Designing a minibinder for a cytochrome c domain-containing protein

Target, a cytochrome c domain-containing protein from a Halothiobacillaceae bacterium: MIKQIQTVFVMSLIGLFLNGMAYAADPGNGGQVYSRHCTTCHGDGGRGTMPGVPDFTRGQGLFKPNSDLISIIEQGKQIMPAYQGILSRGEMDDVVAYIRSMY

Starting binder, 77 residues: PINLTPKQKRRTEEQLEAIMKLAKEMEELAKAGEGREEVEAFVAALPHNEEYLRLMSSESEERSKRLRERLERLLAQ

Predicted complex (target, then binder):
Amino acid sequence: MIKQIQTVFVMSLIGLFLNGMAYAADPGNGGQVYSRHCTTCHGDGGRGTMPGVPDFTRGQGLFKPNSDLISIIEQGKQIMPAYQGILSRGEMDDVVAYIRSMY
Amino acid sequence: PINLTPKQKRRTEEQLEAIMKLAKEMEELAKAGEGREEVEAFVAALPHNEEYLRLMSSESEERSKRLRERLERLLAQ
Repeated sequence: MIKQIQTVFVMSLIGLFLNGMAYAADPGNGGQVYSRHCTTCHGDGGRGTMPGVPDFTRGQGLFKPNSDLISIIEQGKQIMPAYQGILSRGEMDDVVAYIRSMY
Repeated sequence: PINLTPKQKRRTEEQLEAIMKLAKEMEELAKAGEGREEVEAFVAALPHNEEYLRLMSSESEERSKRLRERLERLLAQ
């Protein structure tokens, strides 16, 4: 009885720990997503290449919660394509982390 | 093209409208002989955007291609 309770408790703690690790953003993967989908318009360094595109190195467009940045990527904005159904949520989280590192 | 929801279709139309508006500004710059680097950057970005438009609407892709070709002709002057 006591050994079985301890085993269930430990397995529950391991499960909680692993779930938390699985949700962390990966800016390295974000850089790969950025190079495939974003660089043409936003530039290699995030300075933007044309009017209306924010300069991420100056924090333009970044003073908002991650949920708002994800919404912009999902829905698109002006000439920016909607990426819902093209990028996964994990990829969007990763690219947001990458973009924030540019500031 | 994939099966679009009404919201996705409206968003694709809005994206094309934004492209057309910016292309008009770029055309005015190109005709004035100004902002050549900005016009070139916009033209260089359109093929990537057109790949996305192709997935959503072949009509929108074709309209963007025609705008790009017009700008390319202006840059060649």

The site consists mainly of two target loop stretches, T49 to P51 and G76 to I86, with helical residues H37, T40, C41 and Q75 alongside. The binder meets it with helices 1 and 2. All structures and binding effects here come from computation, not measurement.

Each design is compared with the working design, the best so far, which is initially the starting binder. Substitutions are always in the binder.

1. Q: What do Q15L, E38L and H48R do? Q15 hydrogen-bonds to the target's I79 backbone and lies against I79 and P81, E38 rests on target P51, and H48 bonds to the target's H37 backbone.

A: The combination is predicted to be severely damaging. The binder has no reliable placement on the target. Losing the two backbone bonds may contribute, but no single substitution can be blamed.

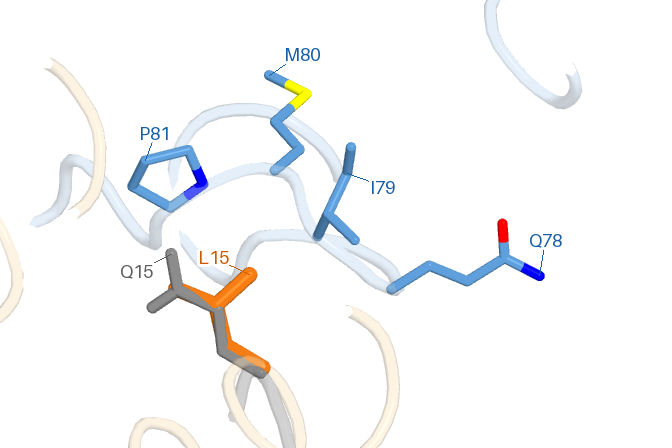
Q15L overlaid on the earlier pose near target I79 and P81, with the old side chain gray, the new one orange and target residues blue. Here and below, any dashes link polar atoms that lie close in one sampled model; the text goes by what most predictions agree on, which may be fewer bonds.

2. Q: What follows from R11N, L22R and Y52F? R11 hydrogen-bonds to the target backbone at Q75, Q78 and M80. L22 grazes target M50, P51 and I79, while Y52 covers target P81, A82 and I86.

A: A far weaker binder is expected, and its position is uncertain. Asparagine is probably too short to replace arginine's bonds, and R22 would bring charge to a nonpolar patch.

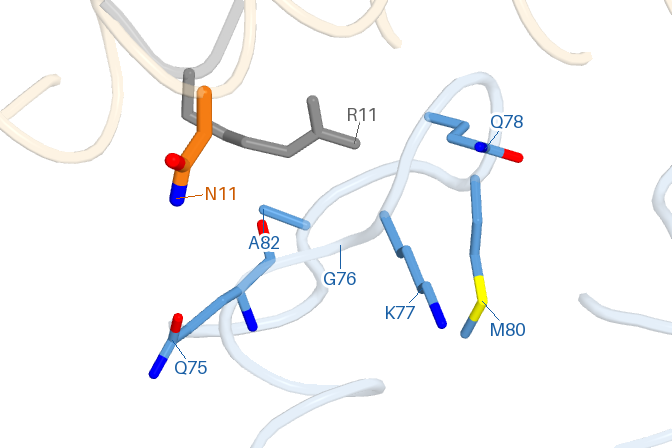
R11N overlaid on the earlier pose, beside target Q75, Q78 and M80.

3. Q: How do M26F, A45K and M56Y fare? M26 sits against target P51. A45 lightly contacts target T40, C41 and M50, and loop residue M56 just reaches target I86.

A: They are predicted to be highly damaging, leaving no dependable model of the complex. One possibility is that lysine cannot fit where alanine's methyl group sits.

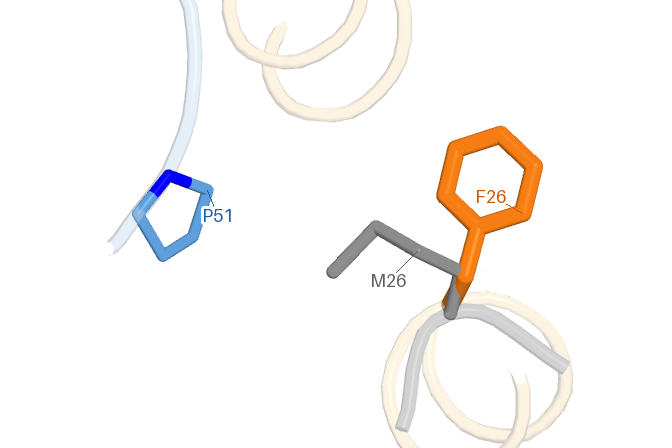
M26F superimposed on the earlier pose, next to target P51.

4. Q: What about R11N with E38M? R11 bonds to the backbone of target Q75, Q78 and M80, and E38 leans on target P51.

A: This design is expected to bind much more weakly. Its contacts cannot be trusted. It shares R11N with design 2, which casts suspicion on the loss of arginine without isolating it.

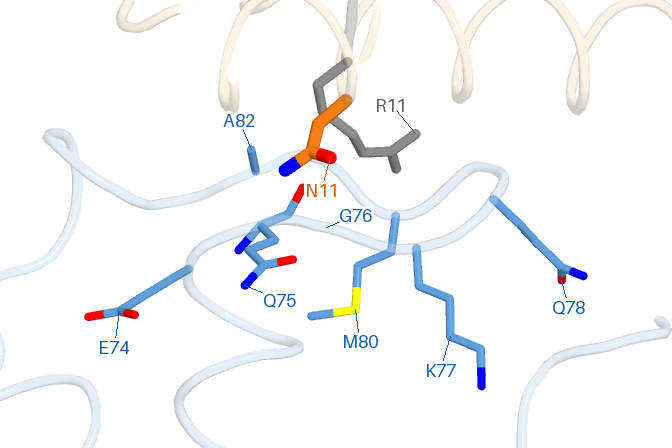
R11N placed on the earlier pose, with target Q75 to Q78 and M80.

5. Q: What is the effect of Q15L, F42Y and L53F? Q15 bonds to the target's I79 backbone. On helix 2, F42 brushes target M50, and L53 has no lasting target contact.

A: The set is predicted to be very damaging, and no clear binding arrangement emerges. Leucine's side chain cannot hydrogen-bond, which may matter in these surroundings.

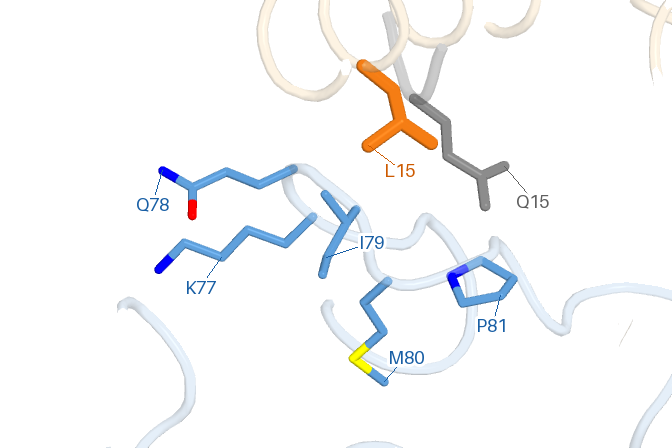
Q15L superimposed on the earlier pose, alongside target K77 to P81.

6. Q: What happens with E14G, A18N and H48Q? E14 skims target Q78, A18 fits against target Q78 and I79, and H48 touches target H37 and bonds to its backbone.

A: A much weaker binder is expected, with no settled position. Glycine may destabilize helix 1, asparagine may crowd the target loop, and glutamine may not reproduce histidine's fit.

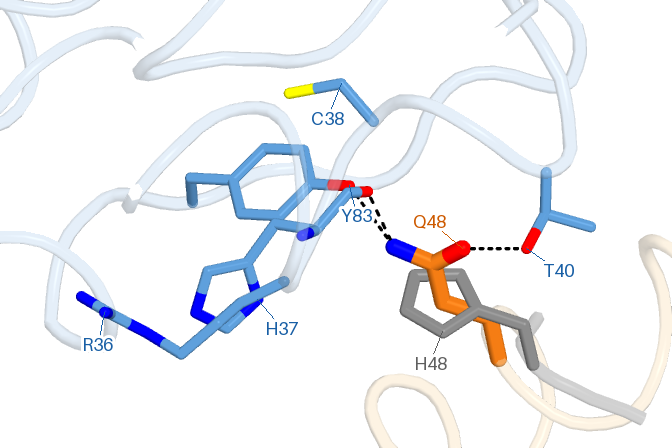
H48Q with target H37, T40 and Y83.

7. Q: How does the binder respond to A41P and N49M, both on helix 2? A41 rests on target T49, while N49 bonds to the target's I79 backbone and touches P81.

A: The pair is predicted to be damaging. P41 only grazes target T49 and M50, and M49 only grazes target M50 and I79, although binder L22 now settles against I79. The lost hydrogen bond and proline's tendency to disrupt helices are both plausible causes.

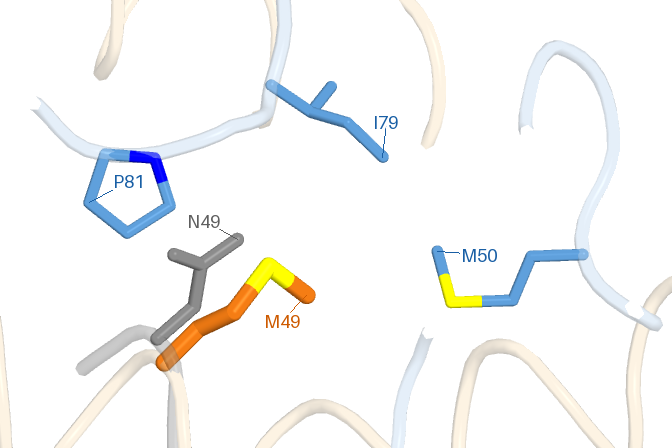
N49M with target M50, I79 and P81.

8. Q: What do R11E and N49Q bring? Both original residues bond to the target backbone, R11 at Q75, Q78 and M80, and N49 at I79.

A: Far weaker binding is expected, and the complex cannot be modelled reliably. Glutamate cannot donate hydrogen bonds to backbone carbonyls as arginine can, and glutamine's extra length may misplace its amide.

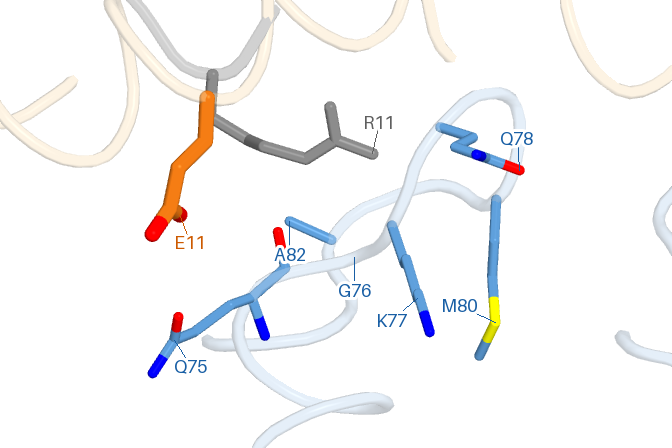
R11E overlaid on the earlier pose, near target Q75, Q78 and M80.

9. Q: What comes of E14R, A18R and Y52V? E14 lightly touches target Q78, A18 meets target Q78 and I79, and Y52 lies across target P81, A82 and I86.

A: Together they are predicted to be severely damaging, with the binder's placement unresolved. Arginine may be too large for position 18, while valine probably covers less of the target than an aromatic ring.

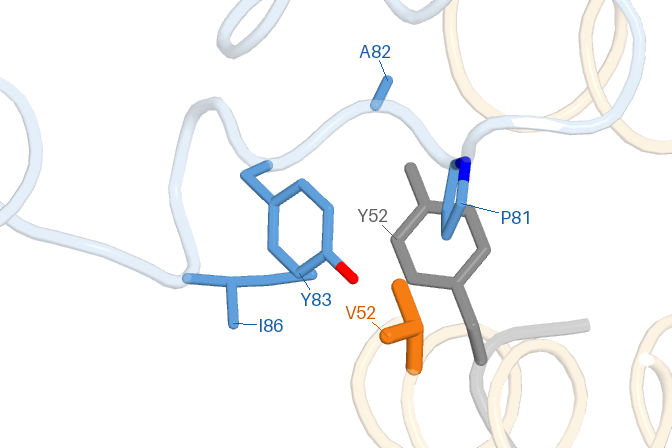
Y52V with target P81, A82, Y83 and I86.

10. Q: What if helix 2 carries A44Y and A45L? Both alanines brush target T40, and A45 also just reaches target C41 and M50.

A: The result is expected to be a far weaker binder, with no trustworthy contacts. The helix may pass too close to the target here to accommodate larger side chains.

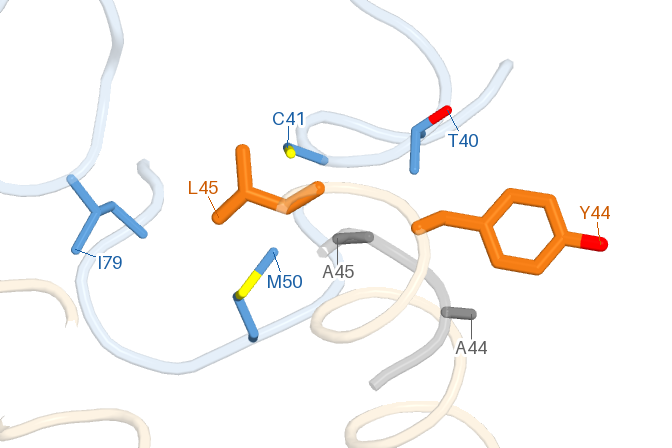
A44Y and A45L with target T40, C41, M50 and I79.

11. Q: How do R11G, I19F and L22R on helix 1 compare? R11 bonds to the backbone of target Q75, Q78 and M80, I19 contacts target I79, and L22 skims target M50, P51 and I79.

A: They are predicted to be damaging, and the binding geometry is uncertain. Glycine removes the bonding side chain altogether, a likely cost, though added bulk and charge near target I79 could also matter.

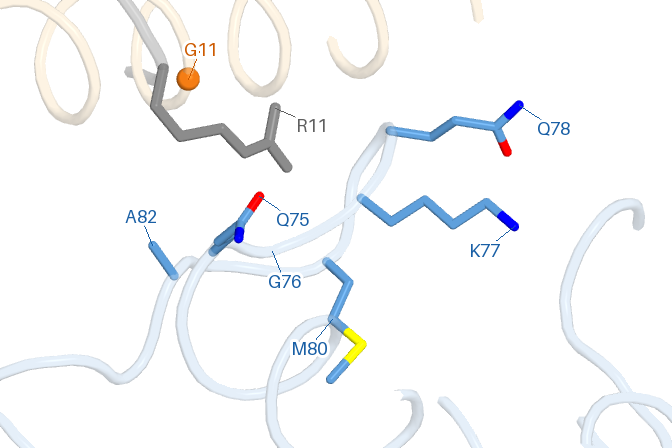
R11G placed on the earlier pose, beside target Q75, Q78 and M80.

12. Q: What do L29K and M56R do? L29, on helix 1, makes no sustained target contact, and loop residue M56 grazes target I86.

A: The pair is predicted to be advantageous, and both substitutions enter the working design. R56 hydrogen-bonds to the backbone of target A82 and Q84, while K29 has no regular target partner. The new bonds are the likelier explanation, although neither substitution is tested alone.

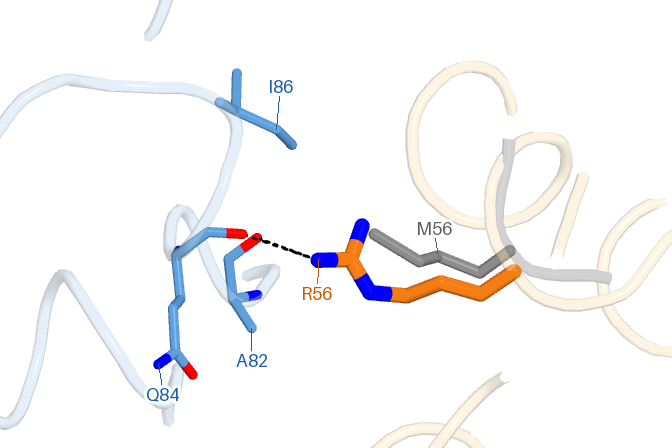
M56R with target A82, Q84 and I86.

13. Q: What follows from T5S, N49Y and A76R? N49 bonds to the target's I79 backbone. Neither T5, in a loop, nor A76, on helix 3, consistently touches the target.

A: A much weaker binder is expected, and its placement is unclear. Tyrosine's bulk might be hard to fit in this setting, but the contacts do not establish a cause.

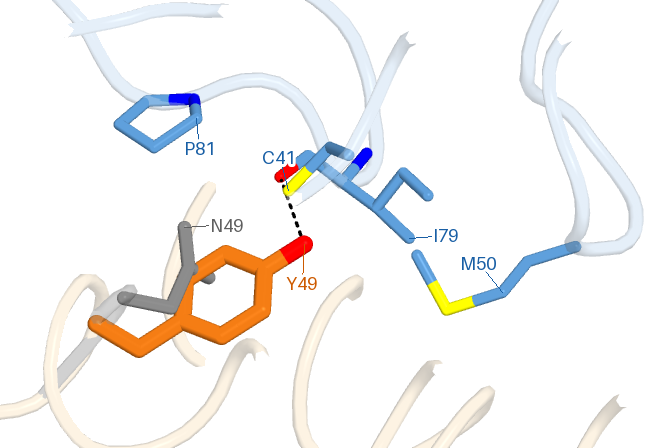
N49Y with target C41, M50, I79 and P81.

14. Q: What about R10E, Q15L and N49Y? R10, on helix 1, has no lasting target contact. Q15 and N49 both bond to the target's I79 backbone, and Q15 also lies against I79 and P81.

A: This is expected to be a stronger binder, and it becomes the working design. L15 and Y49 both rest on target I79 and P81, and Y49 keeps a bond to the I79 backbone. Binder H48 gains a hydrogen bond to target Y83. Binder Y52 gains one to the target's A82 backbone but loses its bond to H37 and its contact with Y83, and binder I19 no longer rests on I79.

Q15L and N49Y each appear in designs predicted to be far weaker, so context seems decisive. Perhaps leucine leaves the I79 backbone to tyrosine while both cover the nonpolar surface around it. R10E may also contribute.

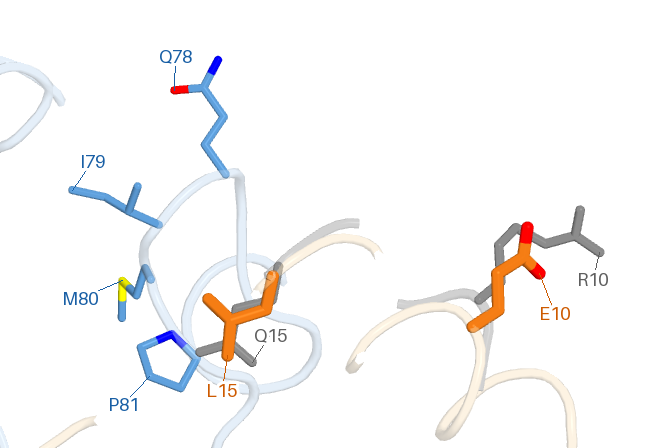
Q15L and R10E with target Q78 to P81.

15. Q: How do G35A, F42Y and L53F fare? F42 now sits against target M50, while loop residue G35 and helix 2 residue L53 have no persistent target contact.

A: The trio is predicted to be advantageous and joins the working design. Y42 stays against target M50, which binder Y49 now also contacts. A35 and F53 make no regular target contact, so any effect is probably indirect. Fuller coverage of M50 may explain the gain. All the substitutions of design 5 are now present, suggesting that their effect depends on other residues, possibly Y49.

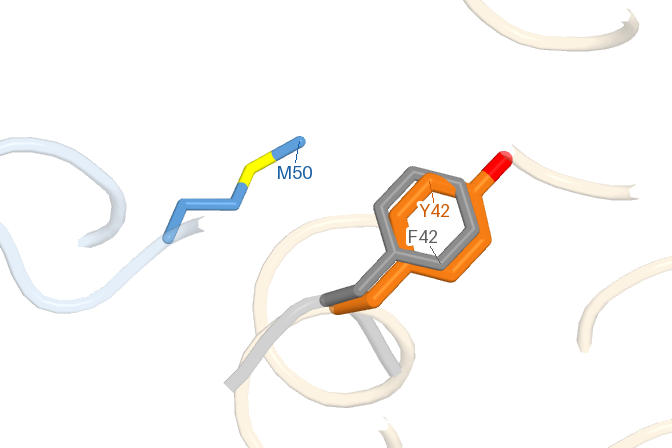
F42Y with target M50.

16. Q: What happens with A45L, Y49F and R56A? A45 contacts target M50. Y49 covers target M50, I79 and P81 and bonds to the I79 backbone, while R56 now lies against target I86.

A: The set is predicted to be severely damaging, so the working design stands. No reliable complex emerges. Phenylalanine lacks tyrosine's bonding hydroxyl, alanine lacks arginine's reach, and leucine may crowd position 45, as suspected in design 10.

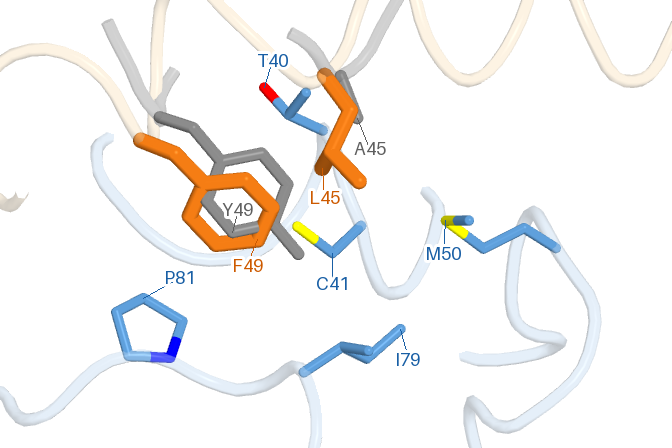
Y49F and A45L with target T40, C41, M50, I79 and P81.

The best overall is design 15, expected to be a far stronger binder than the start. It carries R10E, Q15L, L29K, G35A, F42Y, N49Y, L53F and M56R.

Final sequence: PINLTPKQKERTEELLEAIMKLAKEMEEKAKAGEAREEVEAYVAALPHYEEYFRLRSSESEERSKRLRERLERLLAQ

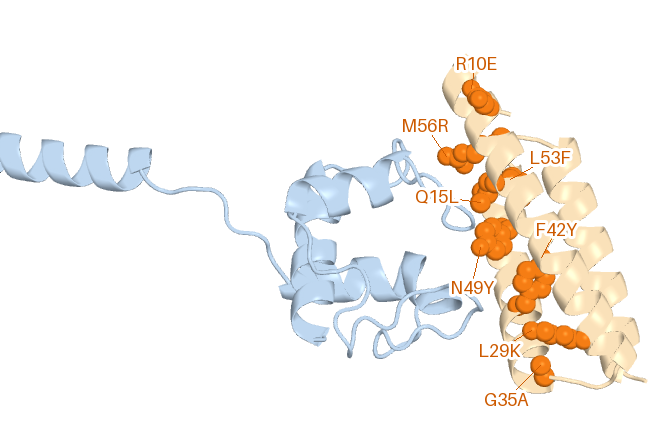
The final complex, with the target pale blue, the binder pale orange and side chains that differ from the start as orange spheres.

For this target, the predictions favor hydrogen bonds to exposed backbone combined with cover for nonpolar loop residues. Binder R11 supplies a long donor side chain for target Q75, Q78 and M80. Tyrosines at binder positions 49 and 52 bond to the backbone of target I79 and A82, respectively, and both lie against P81. Binder H48 bonds to target Y83 and touches T40. Binder R56 rests on target I86, although its earlier backbone bonds do not persist.

Around target M50, P51, I79 and P81, the predictions favor largely nonpolar or aromatic side chains: binder L15, L22, M26 and Y42, with E38 also against P51. L15 and Y49 are favored only in designs that contain both. Small alanines suit the close approaches at binder positions 18 and 45.

The predictions argue against replacing R11, enlarging A18 or A45, putting arginine at position 22, or removing the hydrogen-bonding group at 49 or 52. Each warning is an inference, because every design changes several residues at once.